Mutational analysis of a minibinder against an NlpE-like protein

A loop tyrosine stood out in the binding site of the target, an NlpE-like protein, offering both an aromatic face and a hydrogen-bonding hydroxyl among basic and aliphatic side chains.

Target sequence: MSKLKIGSLLLFLFLGLNHGFSQTYKFKTTGLSVSVKEGKGKFGDWSELKPVSILVNLDTNKNRIVIYSEVIQLFEIIESLPVEESTTDLVYPFVCKDNNGEDCTLSFITRKKQDNRKQLYVKYEDRVFAYNIVNFE

Starting 72-residue minibinder: MSSLEEKIERYYAKEFKRLKKKHGLSDEDIAEFKQDLVDYAEENGLKEVSYLFILQSAESLYKKVKKKKKRR

Predicted starting complex, target first:
Amino acid sequence: MSKLKIGSLLLFLFLGLNHGFSQTYKFKTTGLSVSVKEGKGKFGDWSELKPVSILVNLDTNKNRIVIYSEVIQLFEIIESLPVEESTTDLVYPFVCKDNNGEDCTLSFITRKKQDNRKQLYVKYEDRVFAYNIVNFE
Amino acid sequence: MSSLEEKIERYYAKEFKRLKKKHGLSDEDIAEFKQDLVDYAEENGLKEVSYLFILQSAESLYKKVKKKKKRR
């Protein structure tokens, strides 16, 4: 599997097929919710959506995602998984390690049936953070 | 250097040092992070660093939700 092939798909599909060779993609968050695993394996209800305005930078050349929260979260991309497409969703999943070395999967999602709105999921074993995002710049 | 740029630099100085050391980042990487924050703040008309973070971090939200579920 070639990283160049996956990087090209990210460039064309997520950013609206702009044929530039930009290696960074910026978003801003508009909301945050969390789901916490309950007991032995089911994730619970989503928390009340909180308005947040945070810059997110995906750098495919440097294999990192930065969430510029008050404490900056740097995620190292270990592997870009195959793009997942269905009738409802387009998903770009990244296997990452966070600042503390904890494993997580960051997924950039386009909700095709919801006017192509975008989300970023940050999924750990016992918790999932869902950000609503829009393109920035 | 603008007042906002100085505030961002001061606010994040310790964090940038820690990230640089932990992840082997270059000075150019840190300069990029600073510039990203400045650009973001300027585009949103923000004059204070605190307005970049209207709500608590993801970890704080997680802890609140986890505590509520334990009380059941």

All structures and binding outcomes described here were computed, and none was checked by experiment.

In the starting model, binder helix 2 surrounded this tyrosine, target Tyr68, with Phe33, Asp36 and Leu37. Helix 1 gathered around target Ile72, while helix 4 lay across the strands bearing target Val34 and Phe129. Each round mutated the parent sequence, meaning the best binder so far, and was judged against it.

Round 1 introduced Tyr12Ile + Leu61Phe + Tyr62Arg, which was predicted to be severely damaging. Binder Tyr12 had hydrogen-bonded to the backbone of target Ser69, Leu61 had rested on target Leu32, Ser33 and Val34, and Tyr62 had covered target Val36, Arg127 and Phe129. The variant could not be placed reliably, and no single mutation could be blamed.

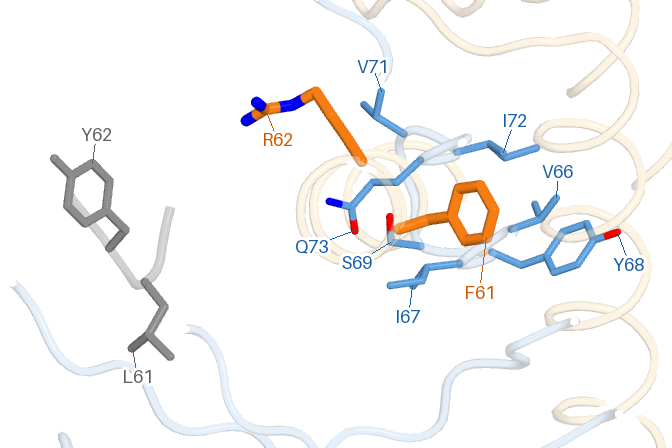
Tyr62Arg and Leu61Phe are overlaid on the parent pose near target Tyr68 and Ile72, with old side chains gray, new ones orange and target residues blue. Only one of the repeated predictions is pictured each time, with dashes for its possible hydrogen bonds; some don't hold up in repeat predictions, and the text doesn't count them.

In round 2, Asp36Leu + Glu59Ser + Lys69Arg gave much lower predicted affinity. Binder Asp36 had formed a salt bridge with target Lys26 and a hydrogen bond with target Tyr68. Binder Lys69 had paired with target Glu38, and Glu59 had only grazed target Phe129. No dependable complex emerged. Leucine cannot make either polar bond of aspartate, a plausible cause that this round did not isolate.

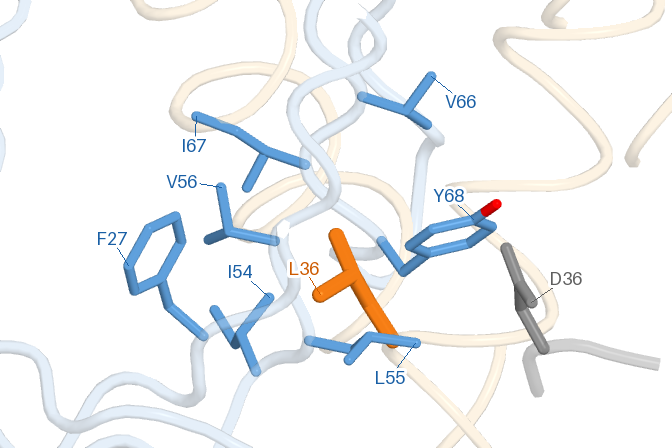
Asp36Leu is overlaid on the parent pose near target Leu55, Val66 and Tyr68.

Round 3, Tyr11Lys + Lys22Arg + Asp29Glu, was computed to be highly unfavorable. Binder Tyr11 had hydrogen-bonded to target Glu70 and Lys22 to the backbone of target Asn99, while Asp29 had paired with target Lys62 and Arg64. Two of the mutations conserved charge, yet the binding geometry became uncertain, and the old contacts did not reveal why.

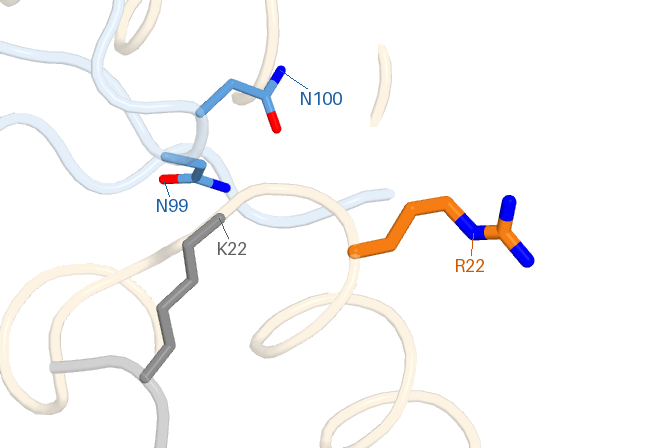
Lys22Arg is overlaid on the parent pose beside target Asn99 and Asn100.

Asp39Ile, in round 4, was predicted to be tolerated, with essentially no change. Both side chains merely brushed target Phe136, suggesting that this helix 2 position was peripheral. The parent sequence was kept.

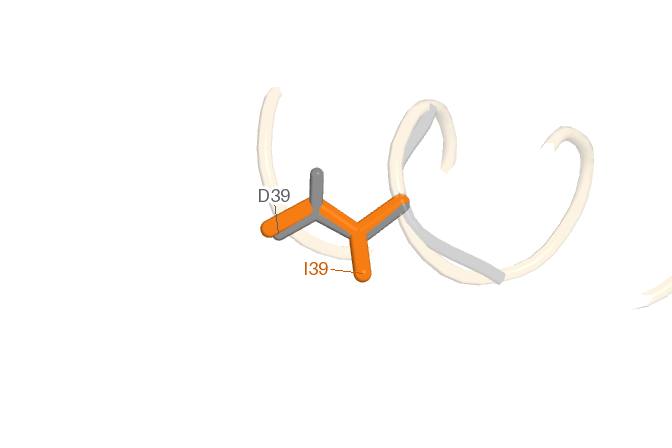
Asp39Ile is shown with no target residue close enough to draw.

With Leu55Asn in round 5, the modelled interface improved. Leucine in this binder loop had made no persistent contact, whereas asparagine settled against target Pro51 and Val52. Elsewhere, binder Lys22 gained a hydrogen bond to target Asn100. Asparagine readily adopts turn conformations and may have helped the loop approach the target strand. This variant became the parent sequence.

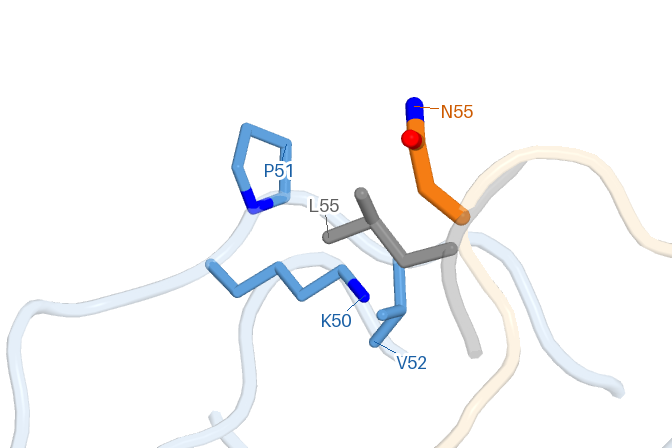
Leu55Asn is shown with target Lys50, Pro51 and Val52.

The round 6 variant, Glu43Met + Leu52Lys + Leu61Met, was predicted to bind far worse. Binder Glu43 had leaned on target Phe136, Leu52 had skimmed target Ser53, and Leu61 had covered target Leu32 through Val34. Without a trustworthy model of the new complex, the cause remained unresolved.

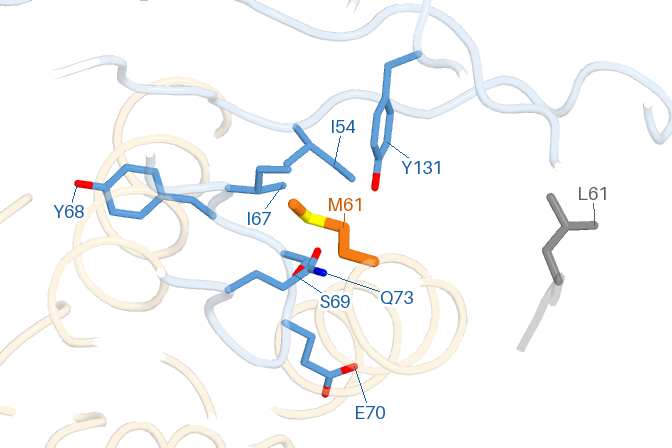
Leu61Met is overlaid on the parent pose near target Ile54, Tyr68 and Tyr131.

Round 7 combined Asp29Tyr + Tyr40Trp + Phe53Gln and left predicted affinity about the same. Binder Tyr29 replaced the salt bridges with a hydrogen bond to target Arg64. Binder Trp40 still lay against target Leu55 and Phe136 but lacked the tyrosine's hydrogen bonds, and Gln53 let go of target Ser69 and Glu70. In helix 1, Tyr11 lost target Glu70, while Tyr12 gained a hydrogen bond to the backbone of target Tyr68. Gains and losses may have cancelled, and the mutations were not retained.

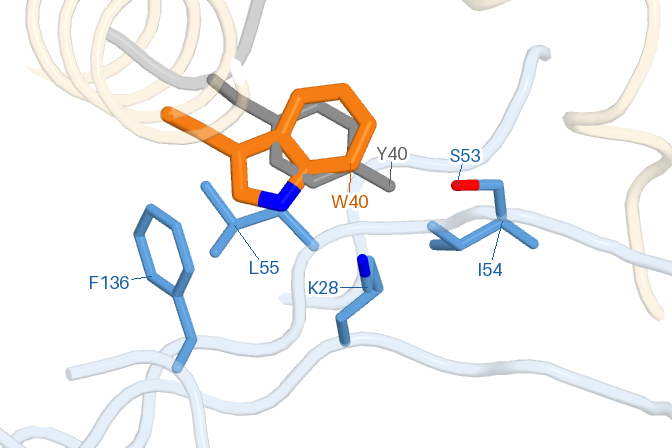
Tyr40Trp is shown with target Lys28, Ser53, Leu55 and Phe136.

In round 8, Tyr11His + Tyr12Ile + Asn44His was computed to be unfavorable. Binder His11 hydrogen-bonded to the backbone of target Glu70, but Ile12 no longer held target Ser69 or Ile72. Binder His44 exchanged a hydrogen bond to target Lys28 for contact with target Phe136. New interactions elsewhere, including binder Leu52 against target Ile54, apparently did not compensate.

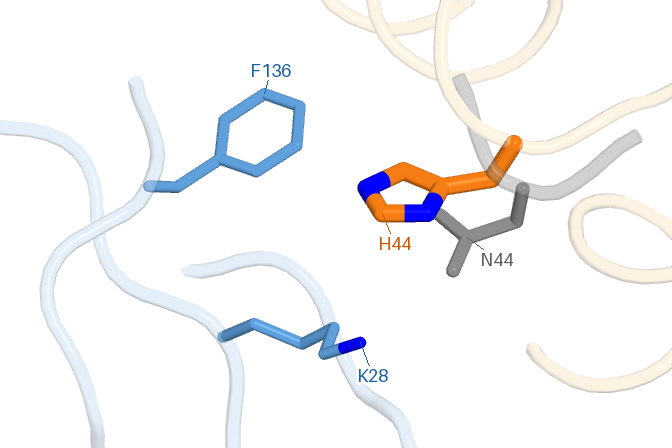
Asn44His is shown with target Lys28 and Phe136.

Round 9 tested Leu61Tyr alone, and the modelled interface deteriorated sharply. The leucine had fitted against target Leu32, Ser33 and Val34, and its replacement left no convincing bound arrangement. Phenylalanine and methionine had also appeared here in damaging combinations, consistent with a patch that prefers the size and branched shape of leucine.

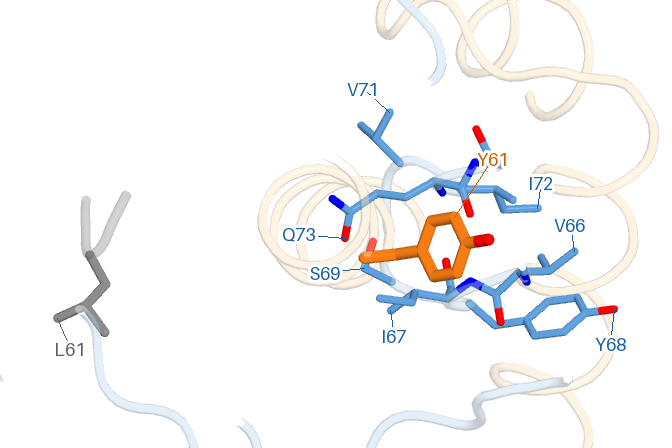
Leu61Tyr is overlaid on the parent pose near target Val66, Tyr68 and Ile72.

Asp36Glu, in round 10, was predicted to be strongly damaging. The charge was unchanged, but the binder no longer had a well-defined placement. Together with the leucine variant, this suggested that bridging target Lys26 and Tyr68 required a carboxylate at the shorter reach of aspartate.

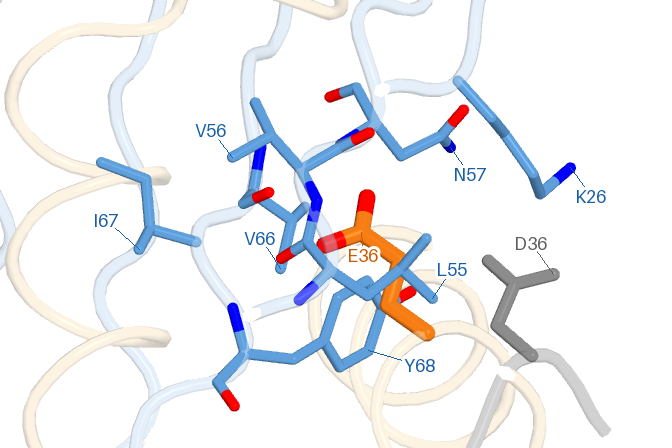
Asp36Glu is overlaid on the parent pose near target Lys26 and Tyr68.

For Leu19Ile + Leu37Ile + Ser57Val in round 11, predicted affinity was far lower. Binder Ile19 still touched target Ile72, Ile37 still touched target Tyr68, and loop position 57 remained without a stable partner. The contacts did not explain the loss, although all three new residues were beta-branched and might have strained the binder backbone.

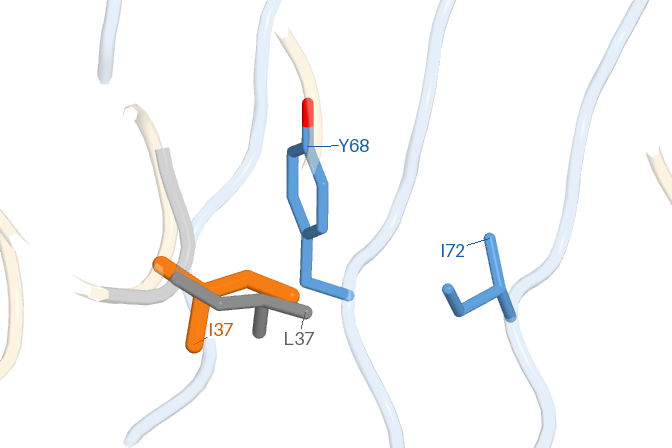
Leu37Ile is shown with target Tyr68 and Ile72.

Round 12 introduced Ser57Trp, which was computed to be very unfavorable. Serine had made no lasting target contact, yet the variant could not be positioned with confidence. Since valine had also accompanied a large loss, the loop before helix 4 may need a small, polar residue here.

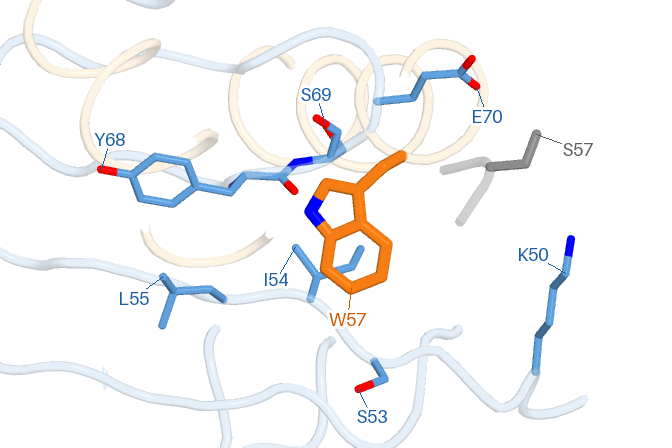
Ser57Trp is overlaid on the parent pose near target Ser53, Ile54 and Tyr68.

Carrying Phe33Leu, the round 13 variant was predicted to bind much worse. The phenyl ring had nestled among target Arg64, Val66, Tyr68 and Leu74, whereas leucine scarcely reached target Val66 and Tyr68. Binder Glu32 also lost its salt bridge to target Arg64, and Asp36 lost its hold on target Tyr68. The ring therefore appeared both to fill this patch and to support neighboring polar bonds.

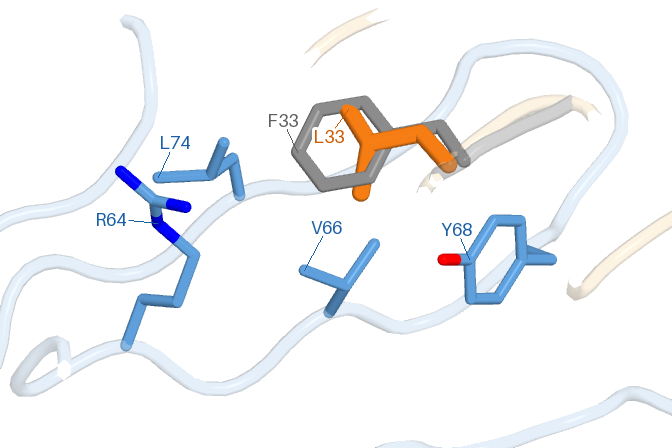
Phe33Leu is shown with target Arg64, Val66, Tyr68 and Leu74.

After Tyr40Phe + Gln56Arg + Tyr62Leu in round 14, the modelled interface deteriorated greatly. Binder Tyr40 had hydrogen-bonded to target Ser53 and the backbone of target Ile54, Gln56 had lightly touched target Val52 and Glu70, and Tyr62 had covered target Val36, Arg127 and Phe129. No reliable complex was obtained. Removing the hydroxyl at position 40 may have contributed, but tryptophan had lost the same bonds in a tolerated combination.

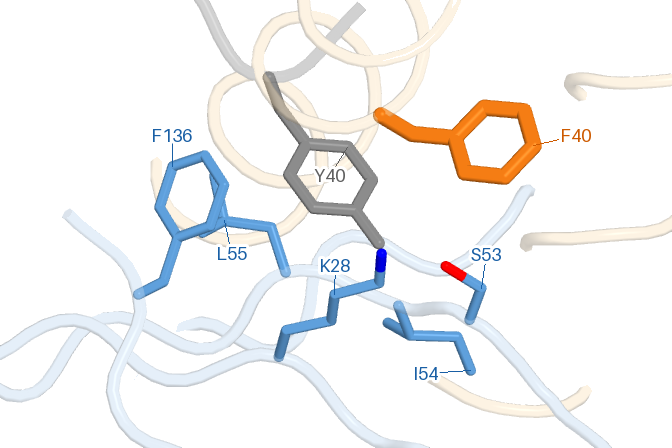
Tyr40Phe is overlaid on the parent pose near target Ser53, Ile54 and Phe136.

Round 15, Leu19Asp, lowered predicted affinity drastically. The helix 1 leucine had lain against target Ile72, and the variant had no credible bound orientation. Placing a charge against this hydrophobic side chain probably sacrificed packing and incurred a desolvation cost.

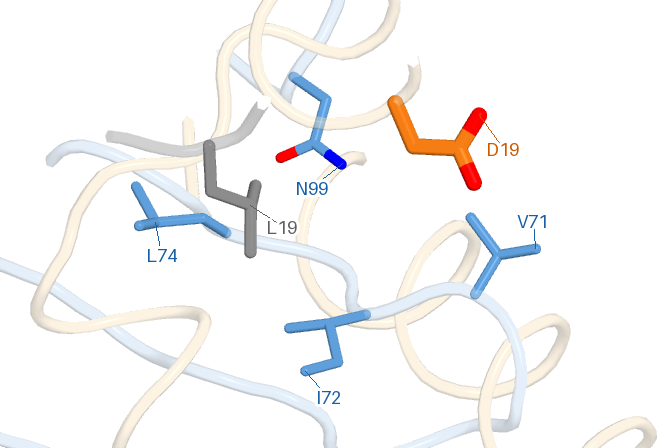
Leu19Asp is overlaid on the parent pose near target Ile72 and Leu74.

In round 16, Asp39Ile + Phe53Lys + Tyr62Leu was predicted to be advantageous. Binder Ile39 made no sustained contact, and Lys53 only grazed target Glu70, where phenylalanine had pressed on target Ser69 and Glu70. Binder Leu62 kept target Arg127 and Phe129 but released target Val36. Binder Tyr11 lost target Glu70, while Asn55 gained a backbone-to-backbone hydrogen bond with it. A better-seated binder loop might explain the gain, though no individual mutation could be credited. All three were retained.

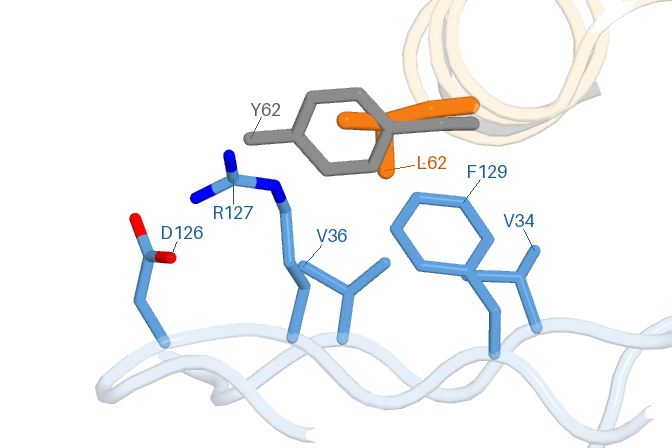
Tyr62Leu is shown with target Val36, Arg127 and Phe129.

The best design overall thus carried Asp39Ile + Phe53Lys + Leu55Asn + Tyr62Leu. It was predicted to bind far better than the starting design, and its interface was modelled with confidence.

Final sequence: MSSLEEKIERYYAKEFKRLKKKHGLSDEDIAEFKQDLVIYAEENGLKEVSYLKINQSAESLLKKVKKKKKRR

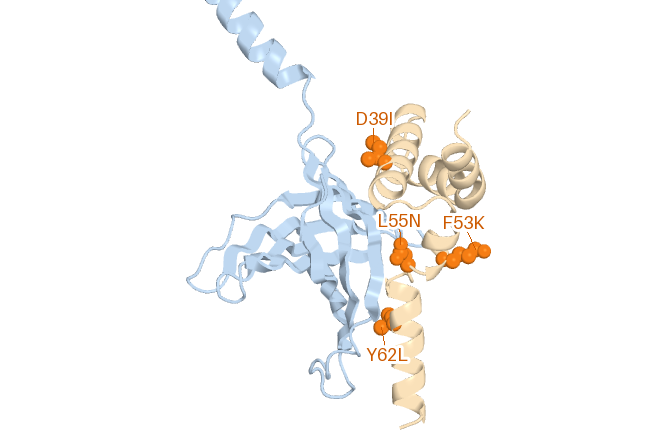
The final complex is shown with the target pale blue, the binder pale orange and side chains differing from the start as orange spheres.

Taken together, the predictions favored a binder that enclosed target Tyr68 with phenylalanine at position 33 and aspartate at 36, the latter also pairing with target Lys26. They favored leucine at binder position 19 against target Ile72, and at 61 against target Leu32 through Val34. Asparagine suited binder position 55, where it finally hydrogen-bonded to the backbones of target Ser53 and Glu70. Weaker evidence, from combined mutations, supported tyrosine at binder position 12 and a large aromatic residue at 40, while positions 39, 53 and 62 allowed some variation. The changes to avoid, according to the models, were a negative charge at binder position 19, a smaller side chain at 33, a longer acid at 36, and bulky aromatics at 57 or 61.